User: The target is YdhG-like domain-containing protein: MAPPKKKTATKRAASKKTGRPKPAAKKSAAKTSAAKTIPTEVSVKDFVASVENPKRRADAQAALSMYKAITGAEPKMWGPSIIGYGSYHYKYESGREGDMCAAGFSPRGSAMVFYIMGGVPEGDPLYARLGKHRLGKSCLYVNRLEDIDADVLRRIIARSWAYMMKAYPHRK

The starting minibinder is: NSEEIREIIERIETEELTPEQLLALFERLAEALIAGASKEDLEQAARLLESDRGQEIEAHFPDFYIFFKEFVHYKLDKQ

Predicted starting complex, target first:
Amino acid sequence: MAPPKKKTATKRAASKKTGRPKPAAKKSAAKTSAAKTIPTEVSVKDFVASVENPKRRADAQAALSMYKAITGAEPKMWGPSIIGYGSYHYKYESGREGDMCAAGFSPRGSAMVFYIMGGVPEGDPLYARLGKHRLGKSCLYVNRLEDIDADVLRRIIARSWAYMMKAYPHRK
Amino acid sequence: NSEEIREIIERIETEELTPEQLLALFERLAEALIAGASKEDLEQAARLLESDRGQEIEAHFPDFYIFFKEFVHYKLDKQ
Repeated sequence: MAPPKKKTATKRAASKKTGRPKPAAKKSAAKTSAAKTIPTEVSVKDFVASVENPKRRADAQAALSMYKAITGAEPKMWGPSIIGYGSYHYKYESGREGDMCAAGFSPRGSAMVFYIMGGVPEGDPLYARLGKHRLGKSCLYVNRLEDIDADVLRRIIARSWAYMMKAYPHRK
Repeated sequence: NSEEIREIIERIETEELTPEQLLALFERLAEALIAGASKEDLEQAARLLESDRGQEIEAHFPDFYIFFKEFVHYKLDKQ
């Protein structure tokens, strides 16, 4: 995490780990606000209800409950398909900045995607115990929640949430 | 349009770019795809996001990467 700076402070660029990036001025809305990283007014409840595949919809509903228990926060839609909790502000060296959810997930057609905003630590033993999954640097992909250990998933999400709350104490 | 999208992708794939320059091109790509994109354009963007260049964006600018990748996949799911 690294952060966008994640990064940002002179600690940045960093971590390793890990872990990775945050910053100042908001991008002006002079034009069509294309790929913006701000929450929308679309109802999370309505979005989840609109998920056509009933197994995916059930997994999304289970994820909503899990994230509520972990974060104590209400979800918002970030872009068209990200269900996000909390927020943080990032700023890159270029001066580009924006907001992003501190935790979240998306029910895709082929998988549940869990966003590990602090980054996926290399060699983390929790993932070895999770069950069937695939990893990117900041994303965890699970075909169905029944394929994995829910307690392990909860621990992964809670750890990332705690890291993000410590790393980015400002709310936006 | 598709021609602009392909030109941006080619620059991303072929130019020697700092991380910040790469991000600027990915931002232009995102704007172009939102303005209008064919299924083929979105598929090219998805492949680019999985490439070494996409992984570079993921490593340096994960906030943007997550948002953009999910946008592309959402649009593809709606095709």

Nothing here has been made or tested; all structures and binding effects are predictions.

Binder Asp63 hydrogen-bonds to target Tyr88 and Tyr92 and rests against Tyr88 and Tyr90. Does the Asp63 to Pro variant gain or lose affinity?

Model: It gains a great deal of predicted affinity and becomes the best design so far. Proline gives up those hydrogen bonds to sit against target Tyr90 and Met100, while binder Glu50 and Glu58 pick up contacts. A nonpolar ring probably suits this patch, and proline fits well near the start of a helix.

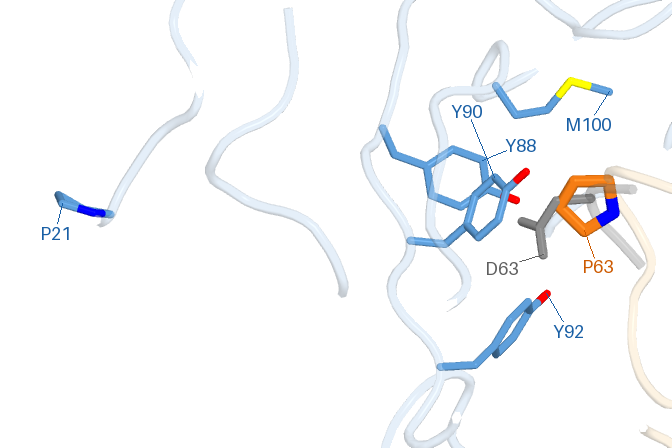
Asp63 to Pro, with the old side chain gray, the new one orange, and target residues including Tyr88, Tyr90, Tyr92 and Met100 blue. These views use one predicted model apiece and draw its polar contacts as dashes; some don't hold up in repeat predictions, and the text doesn't count them.

User: Binder Glu70 touches target Ile82, hydrogen-bonds to Ser106 and Tyr115, and forms a salt bridge with Arg108. Does Glu70 to Ala make a stronger or weaker binder?

Model: A much stronger one, as modelled, and it is carried forward. Alanine still touches target Ile82, and its backbone hydrogen-bonds to Ser81. Burying a large, charged side chain here may cost more than its polar contacts repay.

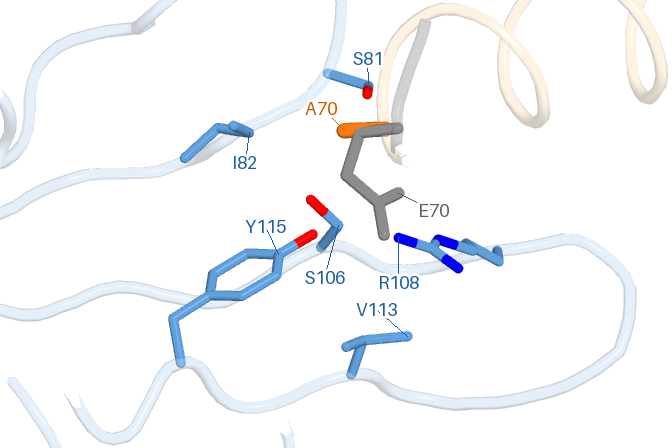
Glu70 to Ala, with target Ser81, Ile82, Arg108 and Tyr115.

User: Binder Phe67 lies against target Ala35, Lys36, Thr37 and Gly79. How does Phe67 to Arg rank against the best design so far?

Model: They look equivalent in the predictions, so Phe67 stays. Arginine contacts target Thr37, Trp78 and Met100 and hydrogen-bonds to the Asp99 backbone, apparently an even trade.

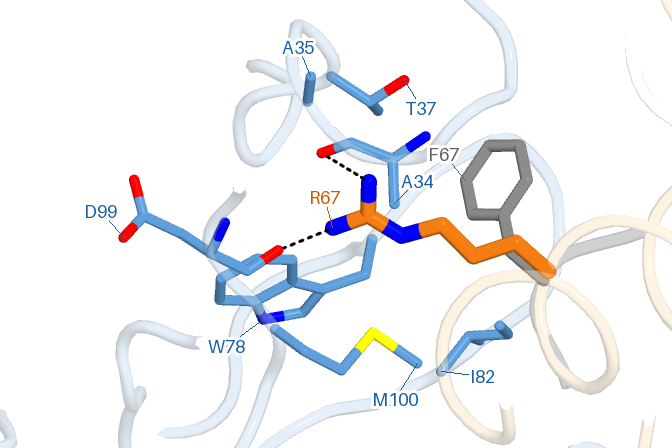
Phe67 to Arg, with target Thr37, Trp78, Asp99 and Met100.

User: Binder Glu27 forms a salt bridge with target Arg96. Were the binder to carry Glu27 to Arg, how would it fare?

Model: Likely on par, so the mutation is set aside. The new arginine lies against target Arg96 despite their like charges, suggesting the salt bridge contributes little.

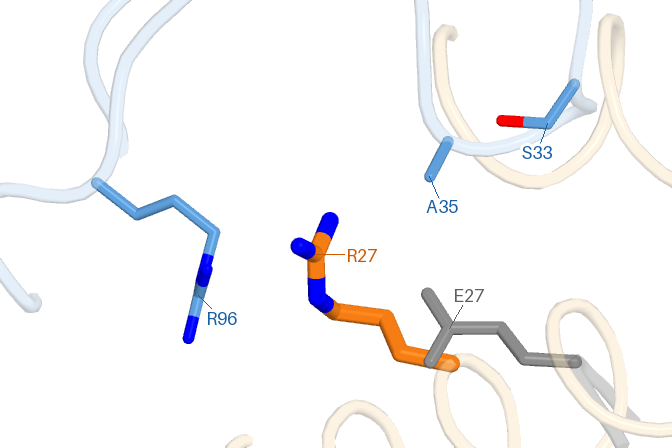
Glu27 to Arg, beside target Arg96.

User: Binder Pro62 only grazes target Tyr92 and Ser138. Briefly: Pro62 to Met and binding?

Model: It impairs predicted binding, so Pro62 stays. Methionine reaches target Met117 and Ser138, and other binder residues gain contacts with target Tyr92. These gains don't explain the loss; perhaps proline's rigidity helps set the start of the helix.

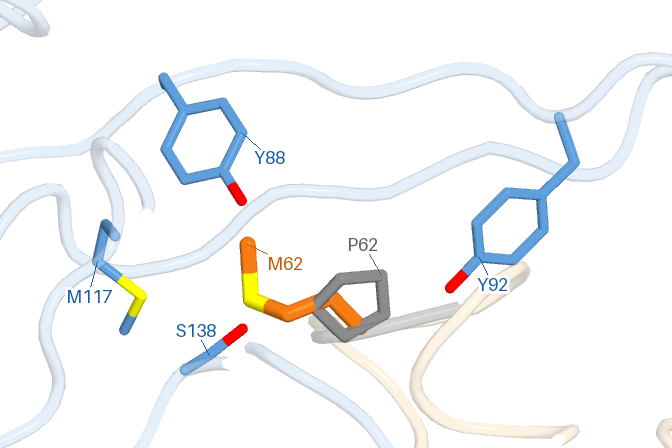
Pro62 to Met, with target Tyr92, Met117 and Ser138.

User: Back at binder Glu27, which pairs with target Arg96, does Glu27 to Leu gain or lose affinity?

Model: Neither; computed affinity is about the same, and Glu27 remains. Leucine leans on target Arg96, again suggesting that charge matters little here.

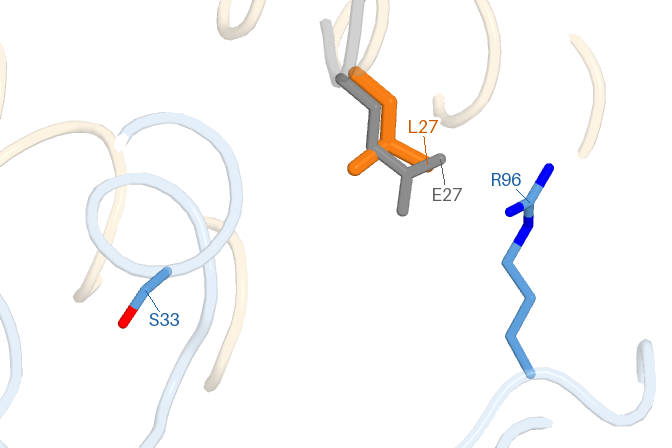
Glu27 to Leu, with target Ser33 and Arg96.

User: Binder Ala70 touches target Ile82 and bonds to Ser81 through its backbone. Is the Ala70 to Gly variant stronger or weaker than the best design so far?

Model: It is predicted to be weaker, so alanine is kept. The backbone hydrogen bond survives, but the contact with target Ile82 goes. Alanine's methyl group probably fills a small space, and glycine also tends to destabilize helices.

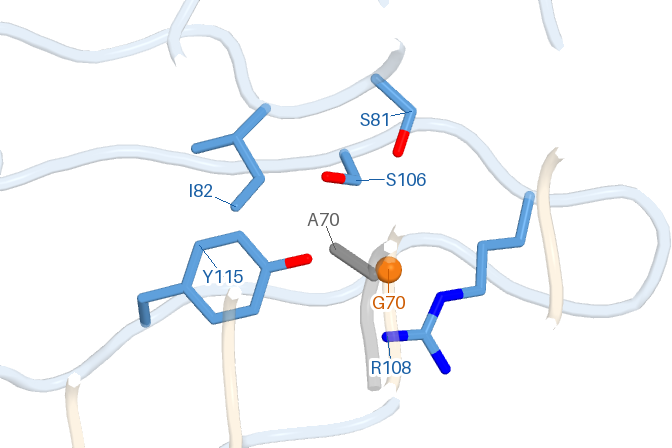
Ala70 to Gly, with target Ser81 and Ile82.

User: Binder Lys69 hydrogen-bonds to target Tyr141 and sits near the positive charge of Arg108. Rank Lys69 to Ser against the best design so far.

Model: The variant appears stronger in the predictions and takes over as the best design so far. Serine hydrogen-bonds to target Arg108, and the binder shifts. Its Glu58 gains hydrogen bonds to target Ser138 and the Cys139 backbone, and its Tyr65 meets that cysteine. Relief of charge repulsion and the new seating may both help.

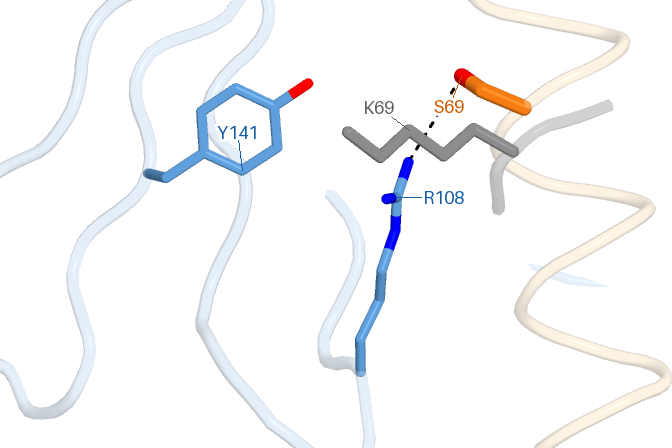
Lys69 to Ser, with target Arg108 and Tyr141.

User: Binder Ile34 rests on target Ala34. How would Ile34 to Gln fare?

Model: It is expected to be on par, so Ile34 stays. Glutamine touches the same alanine, so a hydrophobic side chain seems unnecessary.

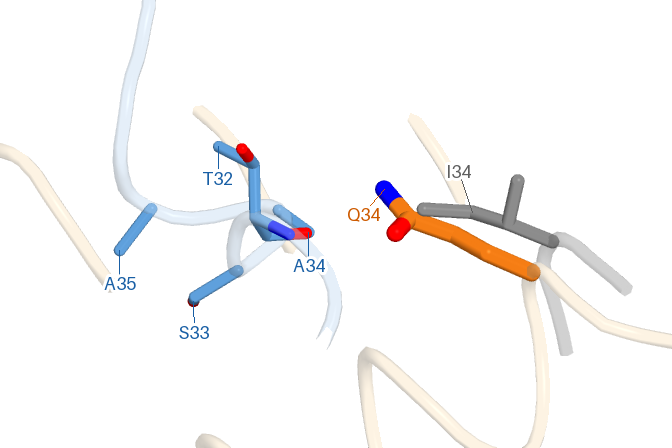
Ile34 to Gln, with target Ser33, Ala34 and Ala35.

User: Binder Phe67 now contacts target Ala34 and Thr37. What does Phe67 to Met do to binding?

Model: It has no clear predicted effect and is not kept. The binder repositions, with methionine against target Trp78 and Met100, perhaps exchanging one modest patch for another.

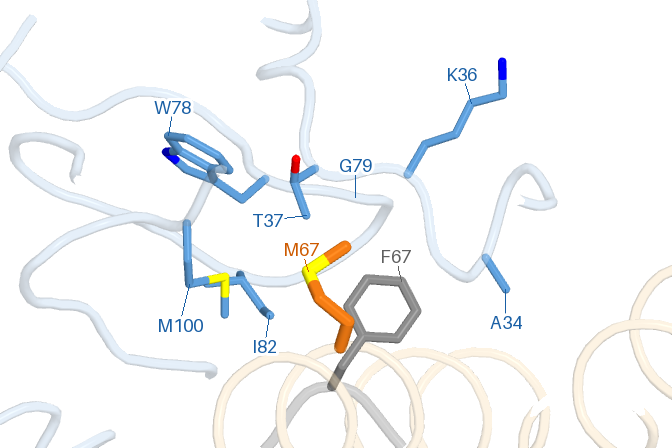
Phe67 to Met, with target Ala34, Thr37, Trp78 and Met100.

User: Binder Glu50 currently has no consistent contact with the target. Does Glu50 to Phe gain or lose affinity?

Model: Neither; modelled affinity is essentially unchanged, so Glu50 remains. The ring lies against target Arg134 and Tyr141, but this extra contact brings no evident benefit.

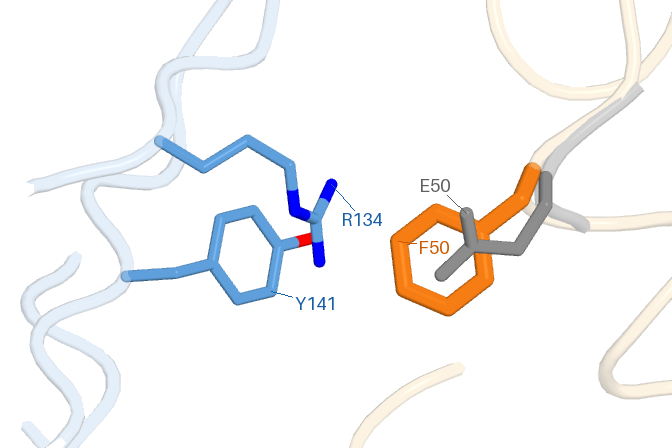
Glu50 to Phe, with target Arg134 and Tyr141.

User: Binder Glu58 nestles against target Gly136 and Lys137, hydrogen-bonding to the backbone of Lys137, Ser138 and Cys139 and to the Ser138 side chain. Does Glu58 to Arg give a stronger or weaker binder?

Model: A far weaker one, by prediction, so Glu58 stays. Arginine only rests on target Lys137, the hydrogen bonds vanish, and the binder moves. This loop probably cradles a carboxylate with its backbone NH groups, whose hydrogen bonds arginine's side chain cannot accept.

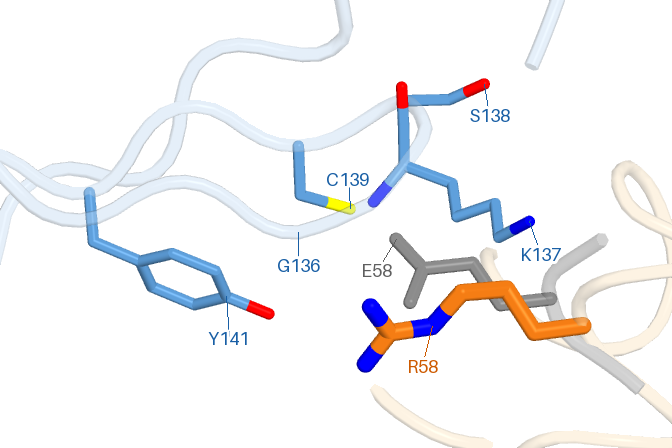
Glu58 to Arg, with target Gly136, Lys137, Ser138 and Cys139.

User: Returning to binder Ile34, on target Ala34, how does Ile34 to Val rank against the best design so far?

Model: Their computed binding looks equivalent, and Ile34 is retained. The binder shifts and valine makes no lasting target contact, which suggests the original one is dispensable.

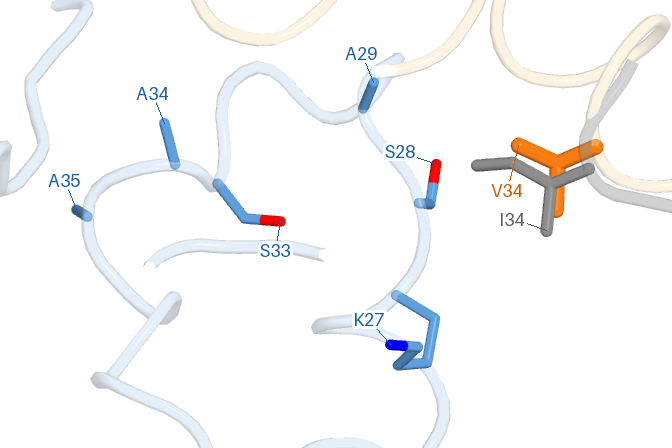
Ile34 to Val, with target Ser33, Ala34 and Ala35.

User: Binder Glu58 hydrogen-bonds to the target loop from Lys137 to Cys139. Were the binder to carry Glu58 to Met, how would it fare?

Model: Worse, according to the predictions, so glutamate is kept. Methionine touches target Lys137 and Ser138 without hydrogen bonds, and the binder shifts. Since a neutral replacement also loses ground, the missing bonds probably matter, with arginine's charge perhaps adding a further penalty.

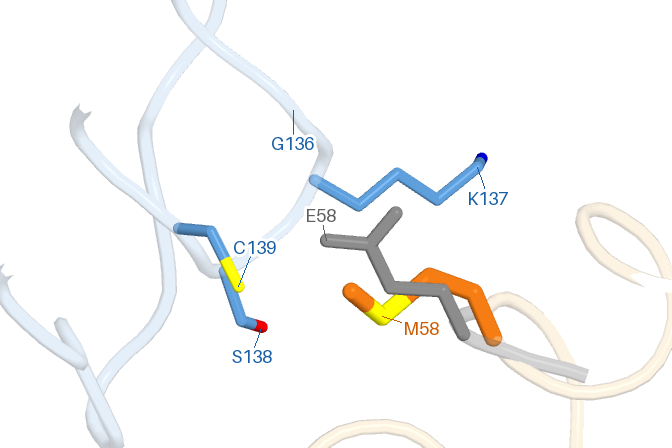
Glu58 to Met, with target Lys137, Ser138 and Cys139.

User: Binder Phe67 sits against target Ala34 and Thr37. Briefly: Phe67 to Asp and binding?

Model: No real effect is predicted, so Phe67 stays. Aspartate hydrogen-bonds to target Thr37 as the binder resettles. The position seems to accommodate very different chemistries.

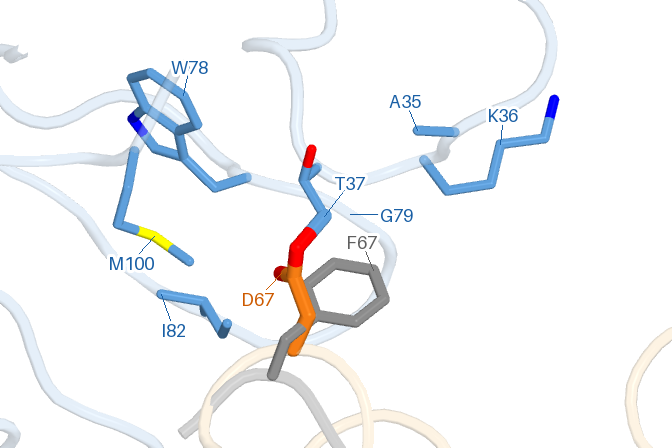
Phe67 to Asp, with target Lys36, Thr37 and Gly79.

User: With binder Ile34 still touching target Ala34, does Ile34 to Tyr gain or lose affinity?

Model: Neither, as computed, and it is not adopted. Tyrosine contacts target Ala35 instead, and this loop appears indifferent to side-chain size. Binder Ser69 also loses its hydrogen bond to target Arg108, hinting that this bond is not essential.

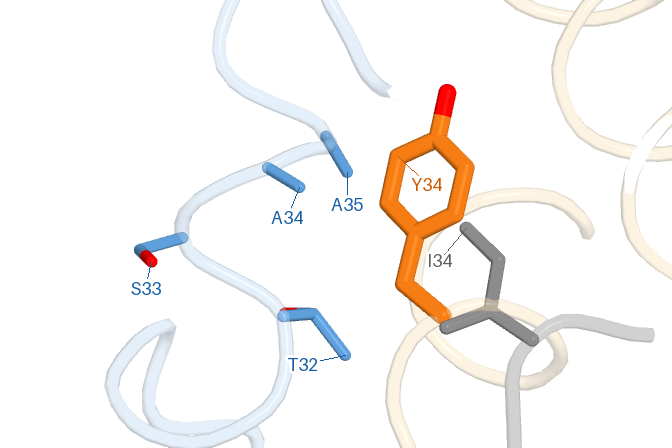
Ile34 to Tyr, with target Ala34 and Ala35.

User: Binder Glu31 has no stable target contact. Is the Glu31 to Asp variant stronger or weaker?

Model: Neither; it is expected to bind equivalently, so Glu31 remains. Aspartate touches target Ala34 and hydrogen-bonds to its backbone, which may be too mobile to make a useful anchor.

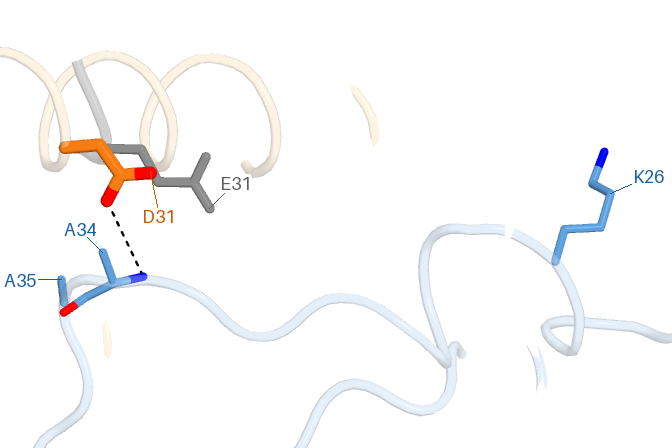
Glu31 to Asp, with target Ala34 and Ala35.

User: Which design is best overall, and what does this target want from a binder?

Model: The best combines Asp63 to Pro, Glu70 to Ala and Lys69 to Ser, and is predicted to bind far better than the start: NSEEIREIIERIETEELTPEQLLALFERLAEALIAGASKEDLEQAARLLESDRGQEIEAHFPPFYIFFSAFVHYKLDKQ

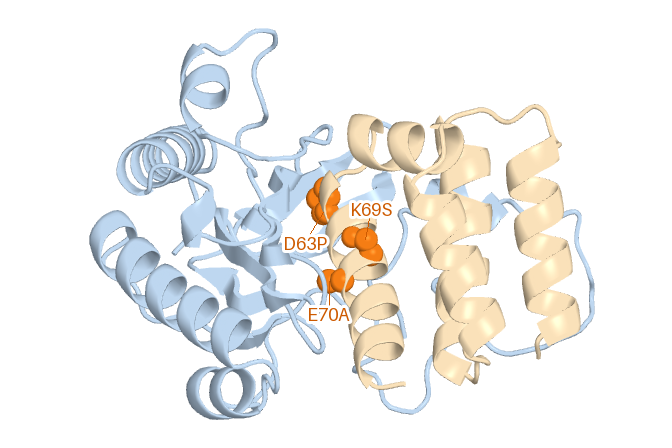
The final complex, with the target pale blue, the binder pale orange, and side chains that differ from the start as orange spheres.

The predictions favor an interface built on binder Glu58 and the helix beginning at Pro62. Position 58 does best with glutamate, accepting hydrogen bonds from the target loop at Lys137 to Cys139. Proline is preferred at 62, and also at 63 against target Tyr90 and Met100. Position 69 favors small, neutral serine beside target Arg108, and 70 favors alanine against target Ile82. Binder Ile66 and Tyr74 add nonpolar contacts, though no variant probes them. Substitutions at binder positions 27, 31, 34, 50 and 67 make little difference, even when they add contacts.

In the binder, the predictions argue against losing the carboxylate at 58, or placing methionine at 62, aspartate at 63, lysine at 69, or either glutamate or glycine at 70.